Biochemist: The target is the antitoxin HigA: MSRMHNPPHPGEVLREWLPEDMTVTQAAKALQISRVMLSKVLNARAGVTASMALRLAAWLGTSPELWLGMQTQFDLWQAEQQPAPAIQPLERRAA

The starting minibinder is: MRRRVRFRRRSGEVVDIEYDLEEEGRFVSVVVPRDSDELEEIAEAIVREFAREKGLNPRIRMVRVEERNAYAVEVDGYGFLIQFVEEEE

In silico complex, binder last:
């Protein structure tokens, strides 16, 4: 029961975290990634990878688990909004 | 993990705020009545309790996440995402 309800995409959180006067170009340089990649994350068009999470953690003074965890929570929520596939549980031999 | 923090409202009332903490990713869920206020202060209280338990200096940085009723919080390198979920009906 530890899953979030309708959580934000990590890009939404990152947008609020950035200084108001910092450009996307400046942030991308600090993170050593392309401006295009950062823009996709900020606009929720790309997810946060482990590599990105490590870069964000180093830059912003957070844990990488914050960013990766947000992506996981978002992905699980999105997947759960679709009809569940009919997967049968694996049968296990009783001990 | 189910947790509890004692919180003093601006009214002076002291309440226990119950919340669920997923400790490895530090995701917090708090169920609140509809139209609850003082959410930023409650989020801060939760993180201060974590800092106290870990012996950390409770210098907190927090941002509100627009339209999600959530707060991203950092204290001494520990990051949290705290979500407030309104009770239905």
């Amino acid at each position: 029961m530890s899953r979030m309800h309708n959580p934000p995409h990590p890009g939404e959180v990152l947008r609020e975290w950035l200084p108001e006067d910092m450009t996307v170009t400046q942030a991308a340089k600090a993170l050593q990634i392309s401006r295009v990649m950062l823009s996709k994350v900020l606009n929720a068009r790309a997810g946060v990878t482990a590599s990105m999470a490590l870069r964000l953690a180093a830059w912003l003074g957070t844990s990488p688990e914050l960013w990766l965890g947000m992506q996981t929570q978002f992905d699980l929520w999105q997947a759960e909004q679709q009809p569940a596939p009919a997967i049968q549980p694996l049968e296990r031999r009783a001990a | 993990m189910r947790r509890r923090v004692r919180f003093r409202r601006r009214s002076g009332e002291v309440v226990d705020i119950e919340y669920d903490l997923e400790e490895e990713g530090r995701f917090v869920s708090v169920v609140v009545p509809r139209d609850s206020d003082e959410l930023e202060e409650i989020a801060e209280a939760i993180v201060r309790e974590f800092a106290r338990e870990k012996g950390l200096n409770p210098r907190i940085r927090m941002v509100r996440v627009e339209e999600r009723n959530a707060y991203a919080v950092e204290v001494d390198g520990y990051g949290f995402l705290i979500q407030f979920v309104e009770e239905e009906e």

Structural biologist: All structures and binding effects here are inferred by computation, not observed.

Biochemist: Binder Val31, on strand 3, has no steady target contact. What does V31A do?

Structural biologist: It is predicted to boost binding greatly and becomes the running best. Ala31 grazes target Ser2 and Met4, while binder Arg26 and Phe27 gain contact with target Glu65. A smaller side chain may let the binder settle better.

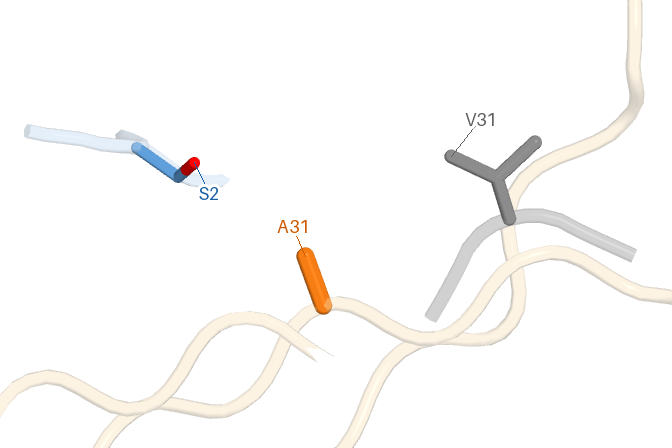
V31A near target Ser2, with the old binder overlaid on the new pose, the old side chain gray, the new orange and target residues blue. These views use one predicted model apiece and draw its polar contacts as dashes; the text follows the consensus of the predictions, so the two can differ.

Biochemist: With Ala31 kept, binder Ala72 on strand 5 touches target Val13. What about A72M?

Structural biologist: This mutant is expected to be a much weaker binder. Methionine reaches target Val13, Trp17 and Leu66, but binder Glu74 loses its contact with Trp17 and its hydrogen bond to target Ser63's backbone. The bulk probably displaces a useful neighbor.

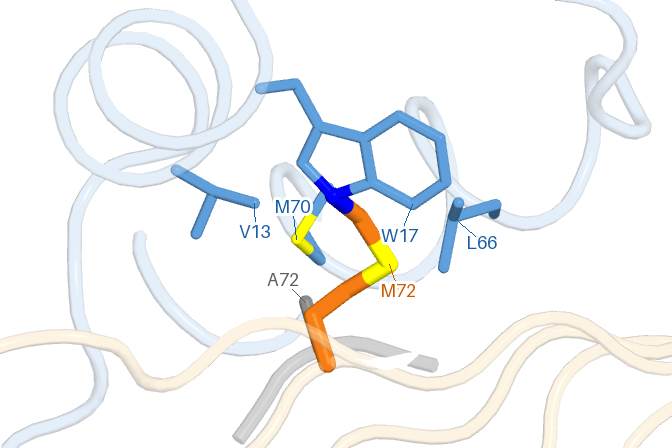
A72M with target Val13, Trp17, Leu66 and Met70.

Biochemist: Binder Phe27, on strand 3, lies against target Glu65, Gly69, Met70 and Gln73. How does F27V fare?

Structural biologist: It is far less likely to bind, by the model, and no reliable bound arrangement emerges. Valine presumably cannot cover the helical surface that the broad ring spans.

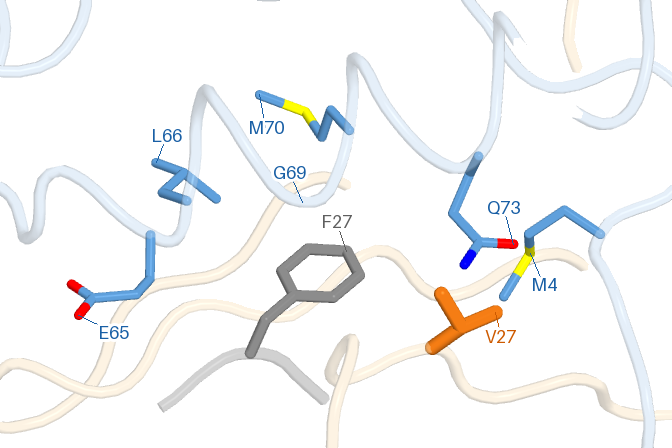
F27V overlaid on the earlier pose, with target Glu65, Gly69, Met70 and Gln73.

Biochemist: And L81V, on strand 6, where leucine meets target Met4, Pro8 and Met70?

Structural biologist: The substitution is predicted to diminish binding sharply. The binder cannot be placed with confidence, perhaps because valine is too short to fill this hydrophobic patch.

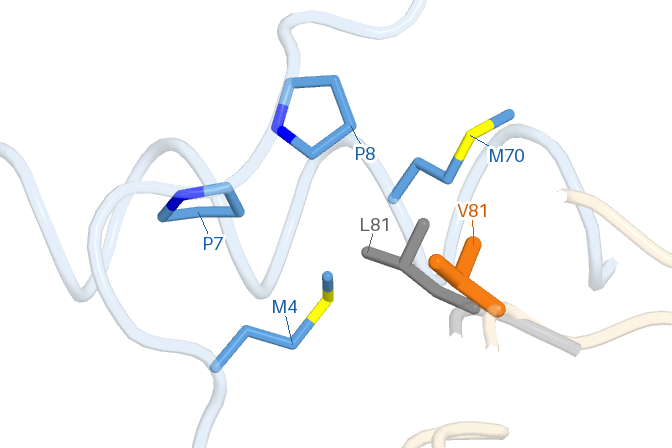
L81V with target Met4, Pro7, Pro8 and Met70.

Biochemist: Binder Val65, on strand 4, rests against target Val13. What happens with V65S?

Structural biologist: A weaker binder is expected. Serine touches target Pro8 and hydrogen-bonds to Glu12, but that apparently fails to repay the lost nonpolar contact with Val13.

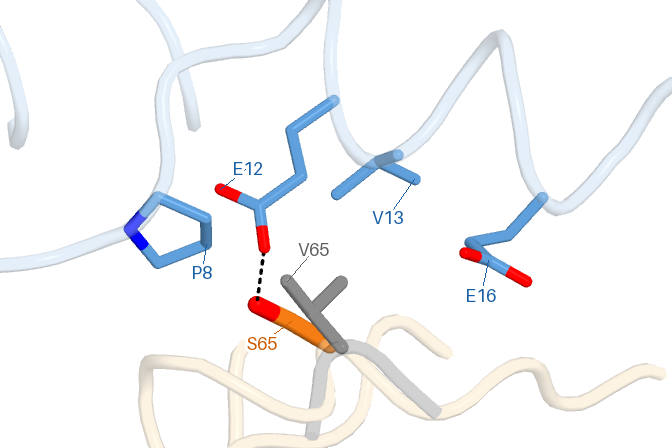
V65S with target Pro8, Glu12, Val13 and Glu16.

Biochemist: Binder Val30, on strand 3, only brushes target Met4. What does V30I bring?

Structural biologist: It is predicted to boost binding and joins V31A in the running best. Isoleucine still only brushes Met4, so the benefit looks indirect: binder Asp20 gains a hydrogen bond to target Ser2's backbone, binder Ala31 settles against Ser2, and binder Phe27 reaches target Leu66.

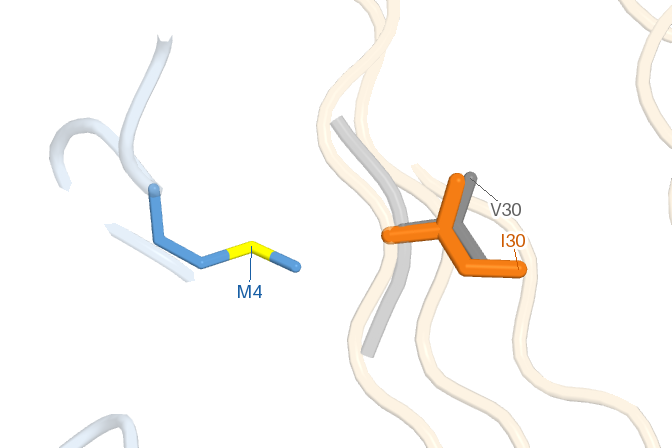
V30I beside target Met4.

Biochemist: What about E87D, at a binder loop position without lasting target contact?

Structural biologist: Predicted binding is essentially unchanged, so the running best stands. Aspartate keeps the charge and likewise makes no steady contact.

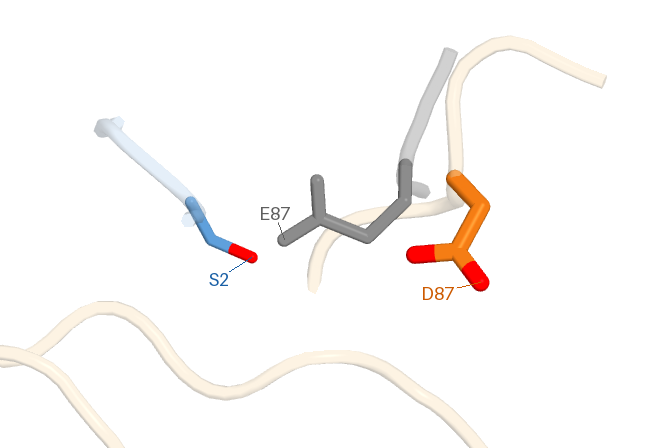
E87D with target Ser2.

Biochemist: Binder Val63, on strand 4, contacts target Glu16 and Trp17. How does V63K do?

Structural biologist: By the model, it is much less likely to bind. Lysine keeps Trp17 but loses Glu16 despite their opposite charges, and binder Asp20 lets go of target Ser2. A long side chain may fit poorly here.

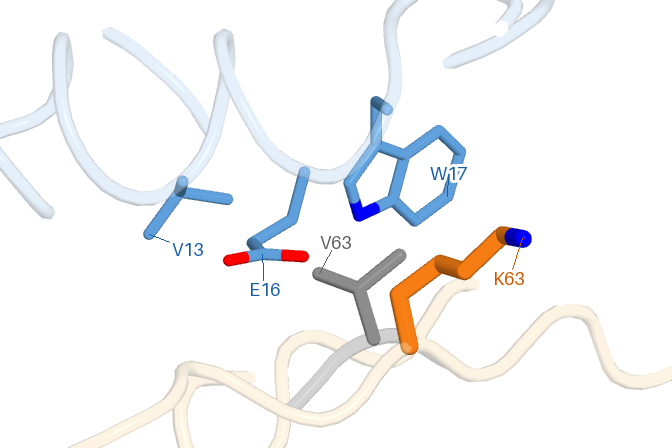
V63K with target Val13, Glu16 and Trp17.

Biochemist: Arg68, in a binder loop, hydrogen-bonds to target Asn6, touches Pro8 and forms a salt bridge with Glu12. What follows from R68P?

Structural biologist: It is predicted to diminish binding. Proline sits against target Pro7 and Pro8 but supplies neither the hydrogen bond nor the salt bridge, which probably explains the cost.

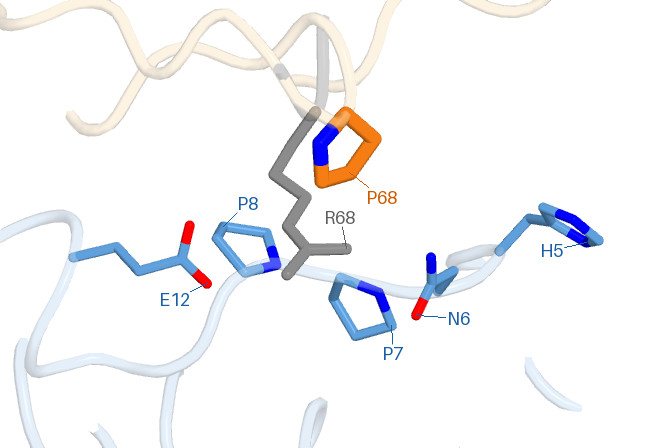
R68P with target Asn6, Pro7, Pro8 and Glu12.

Biochemist: Back at binder Val63, beside target Glu16 and Trp17, what does V63F do?

Structural biologist: The mutant is expected to be a far weaker binder. Like lysine, phenylalanine retains only Trp17, and binder Asp20 parts from target Ser2. Such different side chains behaving alike suggests that size is the problem.

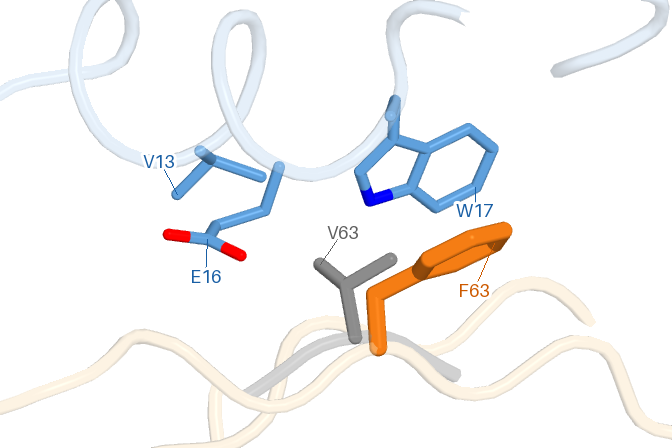
V63F with target Val13, Glu16 and Trp17.

Biochemist: Binder Gln83, on strand 6, touches target Met4 and hydrogen-bonds to the His5 backbone. And Q83N?

Structural biologist: It is less likely to bind, by the model. Asparagine keeps both interactions, but binder Asp20 and Ala31 lose target Ser2. Holding on with a shorter side chain may shift the target's N-terminal segment.

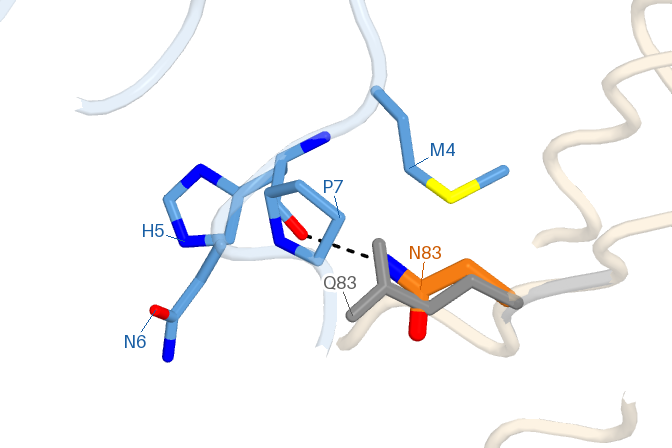
Q83N with target Met4, His5, Asn6 and Pro7.

Biochemist: Binder Ser29, on strand 3, grazes target Met4 and Gln73. What about S29Q?

Structural biologist: That is predicted to diminish binding greatly. Glutamine presses against both and hydrogen-bonds to Gln73, yet binder Phe27 loses Gln73 and binder Asp20 loses target Ser2. The new contacts seem to displace more valuable ones.

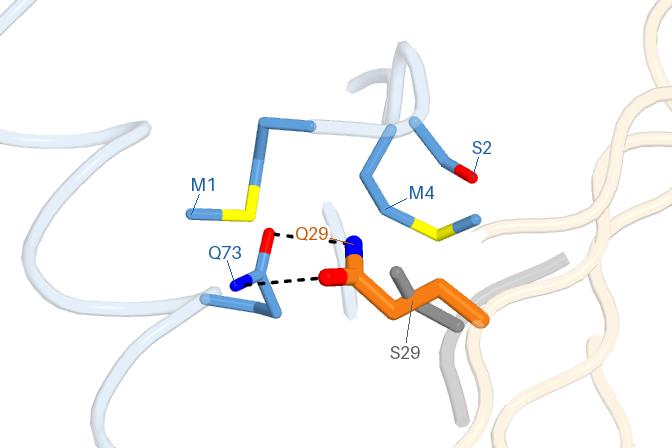
S29Q with target Met1, Ser2, Met4 and Gln73.

Biochemist: Binder Arg61, on strand 4, lies against target Trp17 and hydrogen-bonds to the Leu60 and Gly61 backbones. How does R61K compare?

Structural biologist: It is expected to bind about as well and is not carried forward. Lysine keeps the Trp17 contact without those hydrogen bonds, suggesting that they add little.

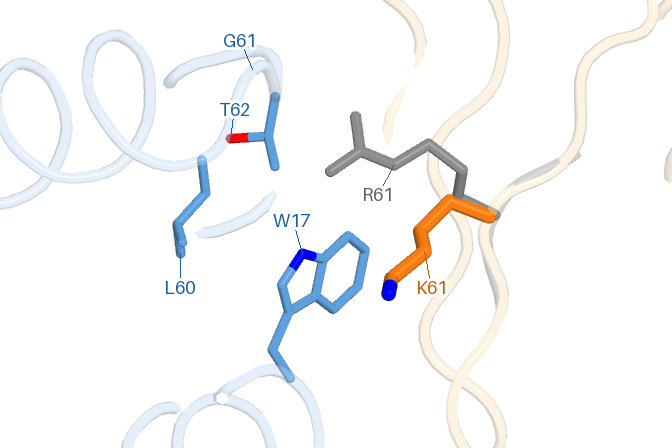
R61K with target Trp17, Leu60, Gly61 and Thr62.

Biochemist: Binder Gly79, on strand 6, lightly contacts target Ser63 and Leu66. What happens with G79I?

Structural biologist: Binding becomes far less likely, by the model. No dependable complex is predicted, possibly because there is no room for a branched side chain.

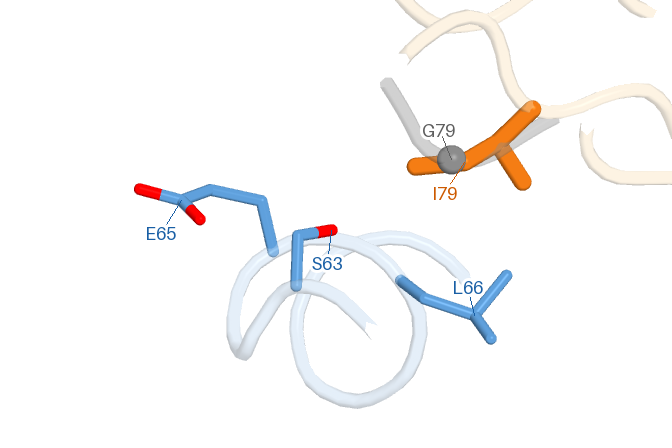
G79I with target Ser63, Glu65 and Leu66.

Biochemist: In the running best, binder Leu81 meets target Met4, Pro8, Met70 and Gln73. What does L81F do?

Structural biologist: A much weaker binder is expected. The ring keeps all but Gln73, while binder Asp20 and Ala31 lose target Ser2. Taken with valine, this suggests that the patch needs leucine's shape as well as its hydrophobicity.

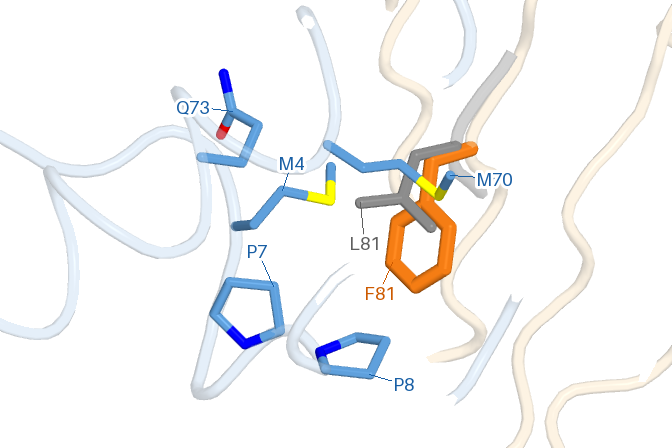
L81F with target Met4, Pro8, Met70 and Gln73.

Biochemist: And G79V, at the glycine that skims target Ser63 and Leu66?

Structural biologist: It is predicted to diminish binding severely, again with no trustworthy placement. Even valine may crowd the target, though a need for glycine's backbone flexibility would also fit both mutants.

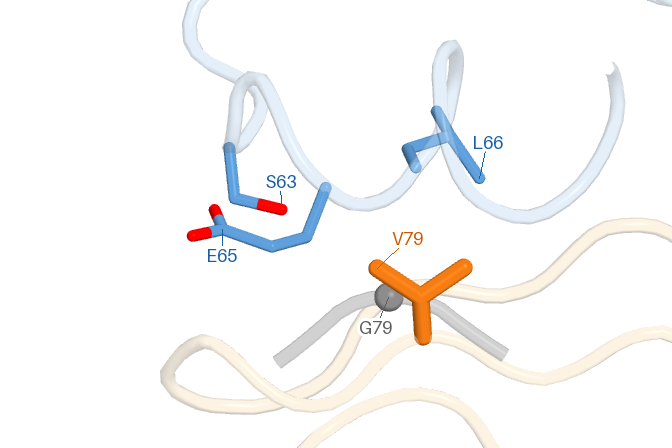
G79V with target Ser63, Glu65 and Leu66.

Biochemist: What about R68L, replacing the arginine that engages target Asn6, Pro8 and Glu12?

Structural biologist: The model makes this mutant less likely to bind. Leucine retains only Pro8. As with proline, nonpolar contact seems unable to replace arginine's hydrogen bond and charge pairing.

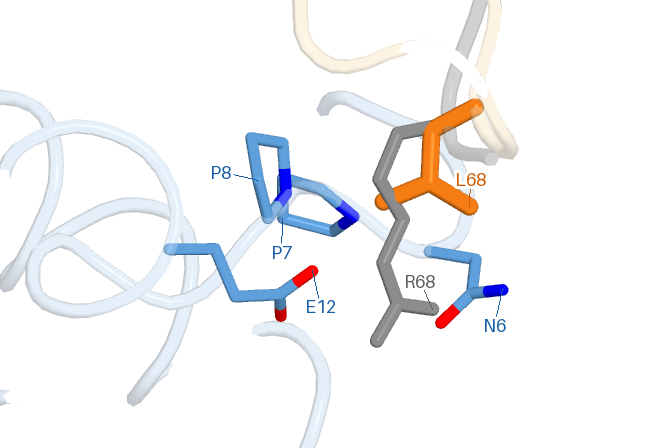
R68L with target Asn6, Pro7, Pro8 and Glu12.

Biochemist: Binder Glu74, on strand 5, contacts target Trp17, Thr62 and Ser63, hydrogen-bonding to that serine's backbone and side chain. How does E74Q fare?

Structural biologist: Predicted binding stays about level, and the running best keeps glutamate. Glutamine preserves all those interactions, so hydrogen bonding probably matters more than charge.

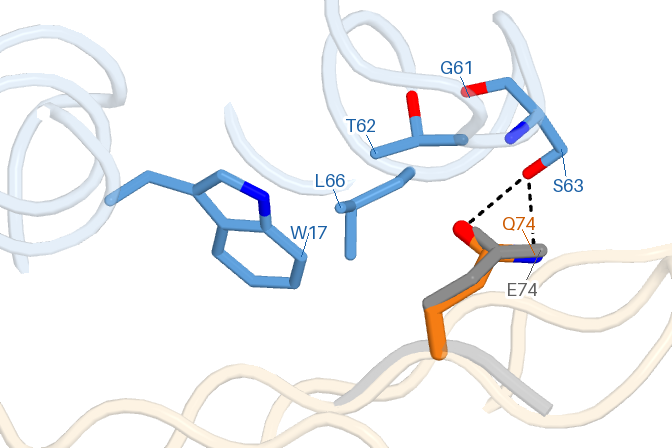
E74Q with target Trp17, Thr62 and Ser63.

Biochemist: Which design is best overall?

Structural biologist: The one carrying V31A and V30I, which has a confidently modelled interface and is expected to be a much stronger binder than the start: MRRRVRFRRRSGEVVDIEYDLEEEGRFVSIAVPRDSDELEEIAEAIVREFAREKGLNPRIRMVRVEERNAYAVEVDGYGFLIQFVEEEE

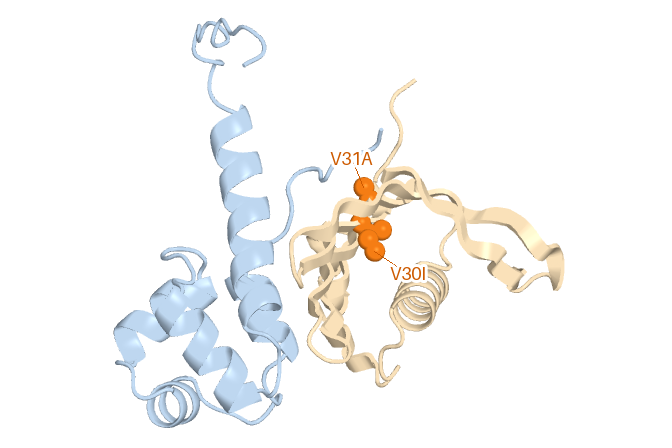
The final complex, with the target pale blue, the binder pale orange and the substituted side chains as orange spheres.

Biochemist: So what does HigA want from a binder?

Structural biologist: The predictions favor a sheet bearing closely fitted hydrophobic side chains: aromatic Phe27 against the target helix around Gly69 and Met70, Leu81 against target Met4, Pro8 and Met70, and compact Val63, Val65 and Ala72 along the target helix carrying Val13 and Trp17. Near the target's N-terminus, they favor a small Ala31 beside Ile30.

Around that core, they favor polar groups with enough reach: Arg68 for target Asn6 and Glu12, Gln83 for the target's His5 backbone, and glutamate or glutamine at 74 for target Ser63. Binder positions 61 and 87 tolerate conservative substitutions. The predictions argue against added bulk at binder positions 29, 63, 72 and 79, shrinking Phe27, resizing Leu81, serine at 65 and nonpolar replacements for Arg68. Extra contacts appear not to help when they dislodge existing ones.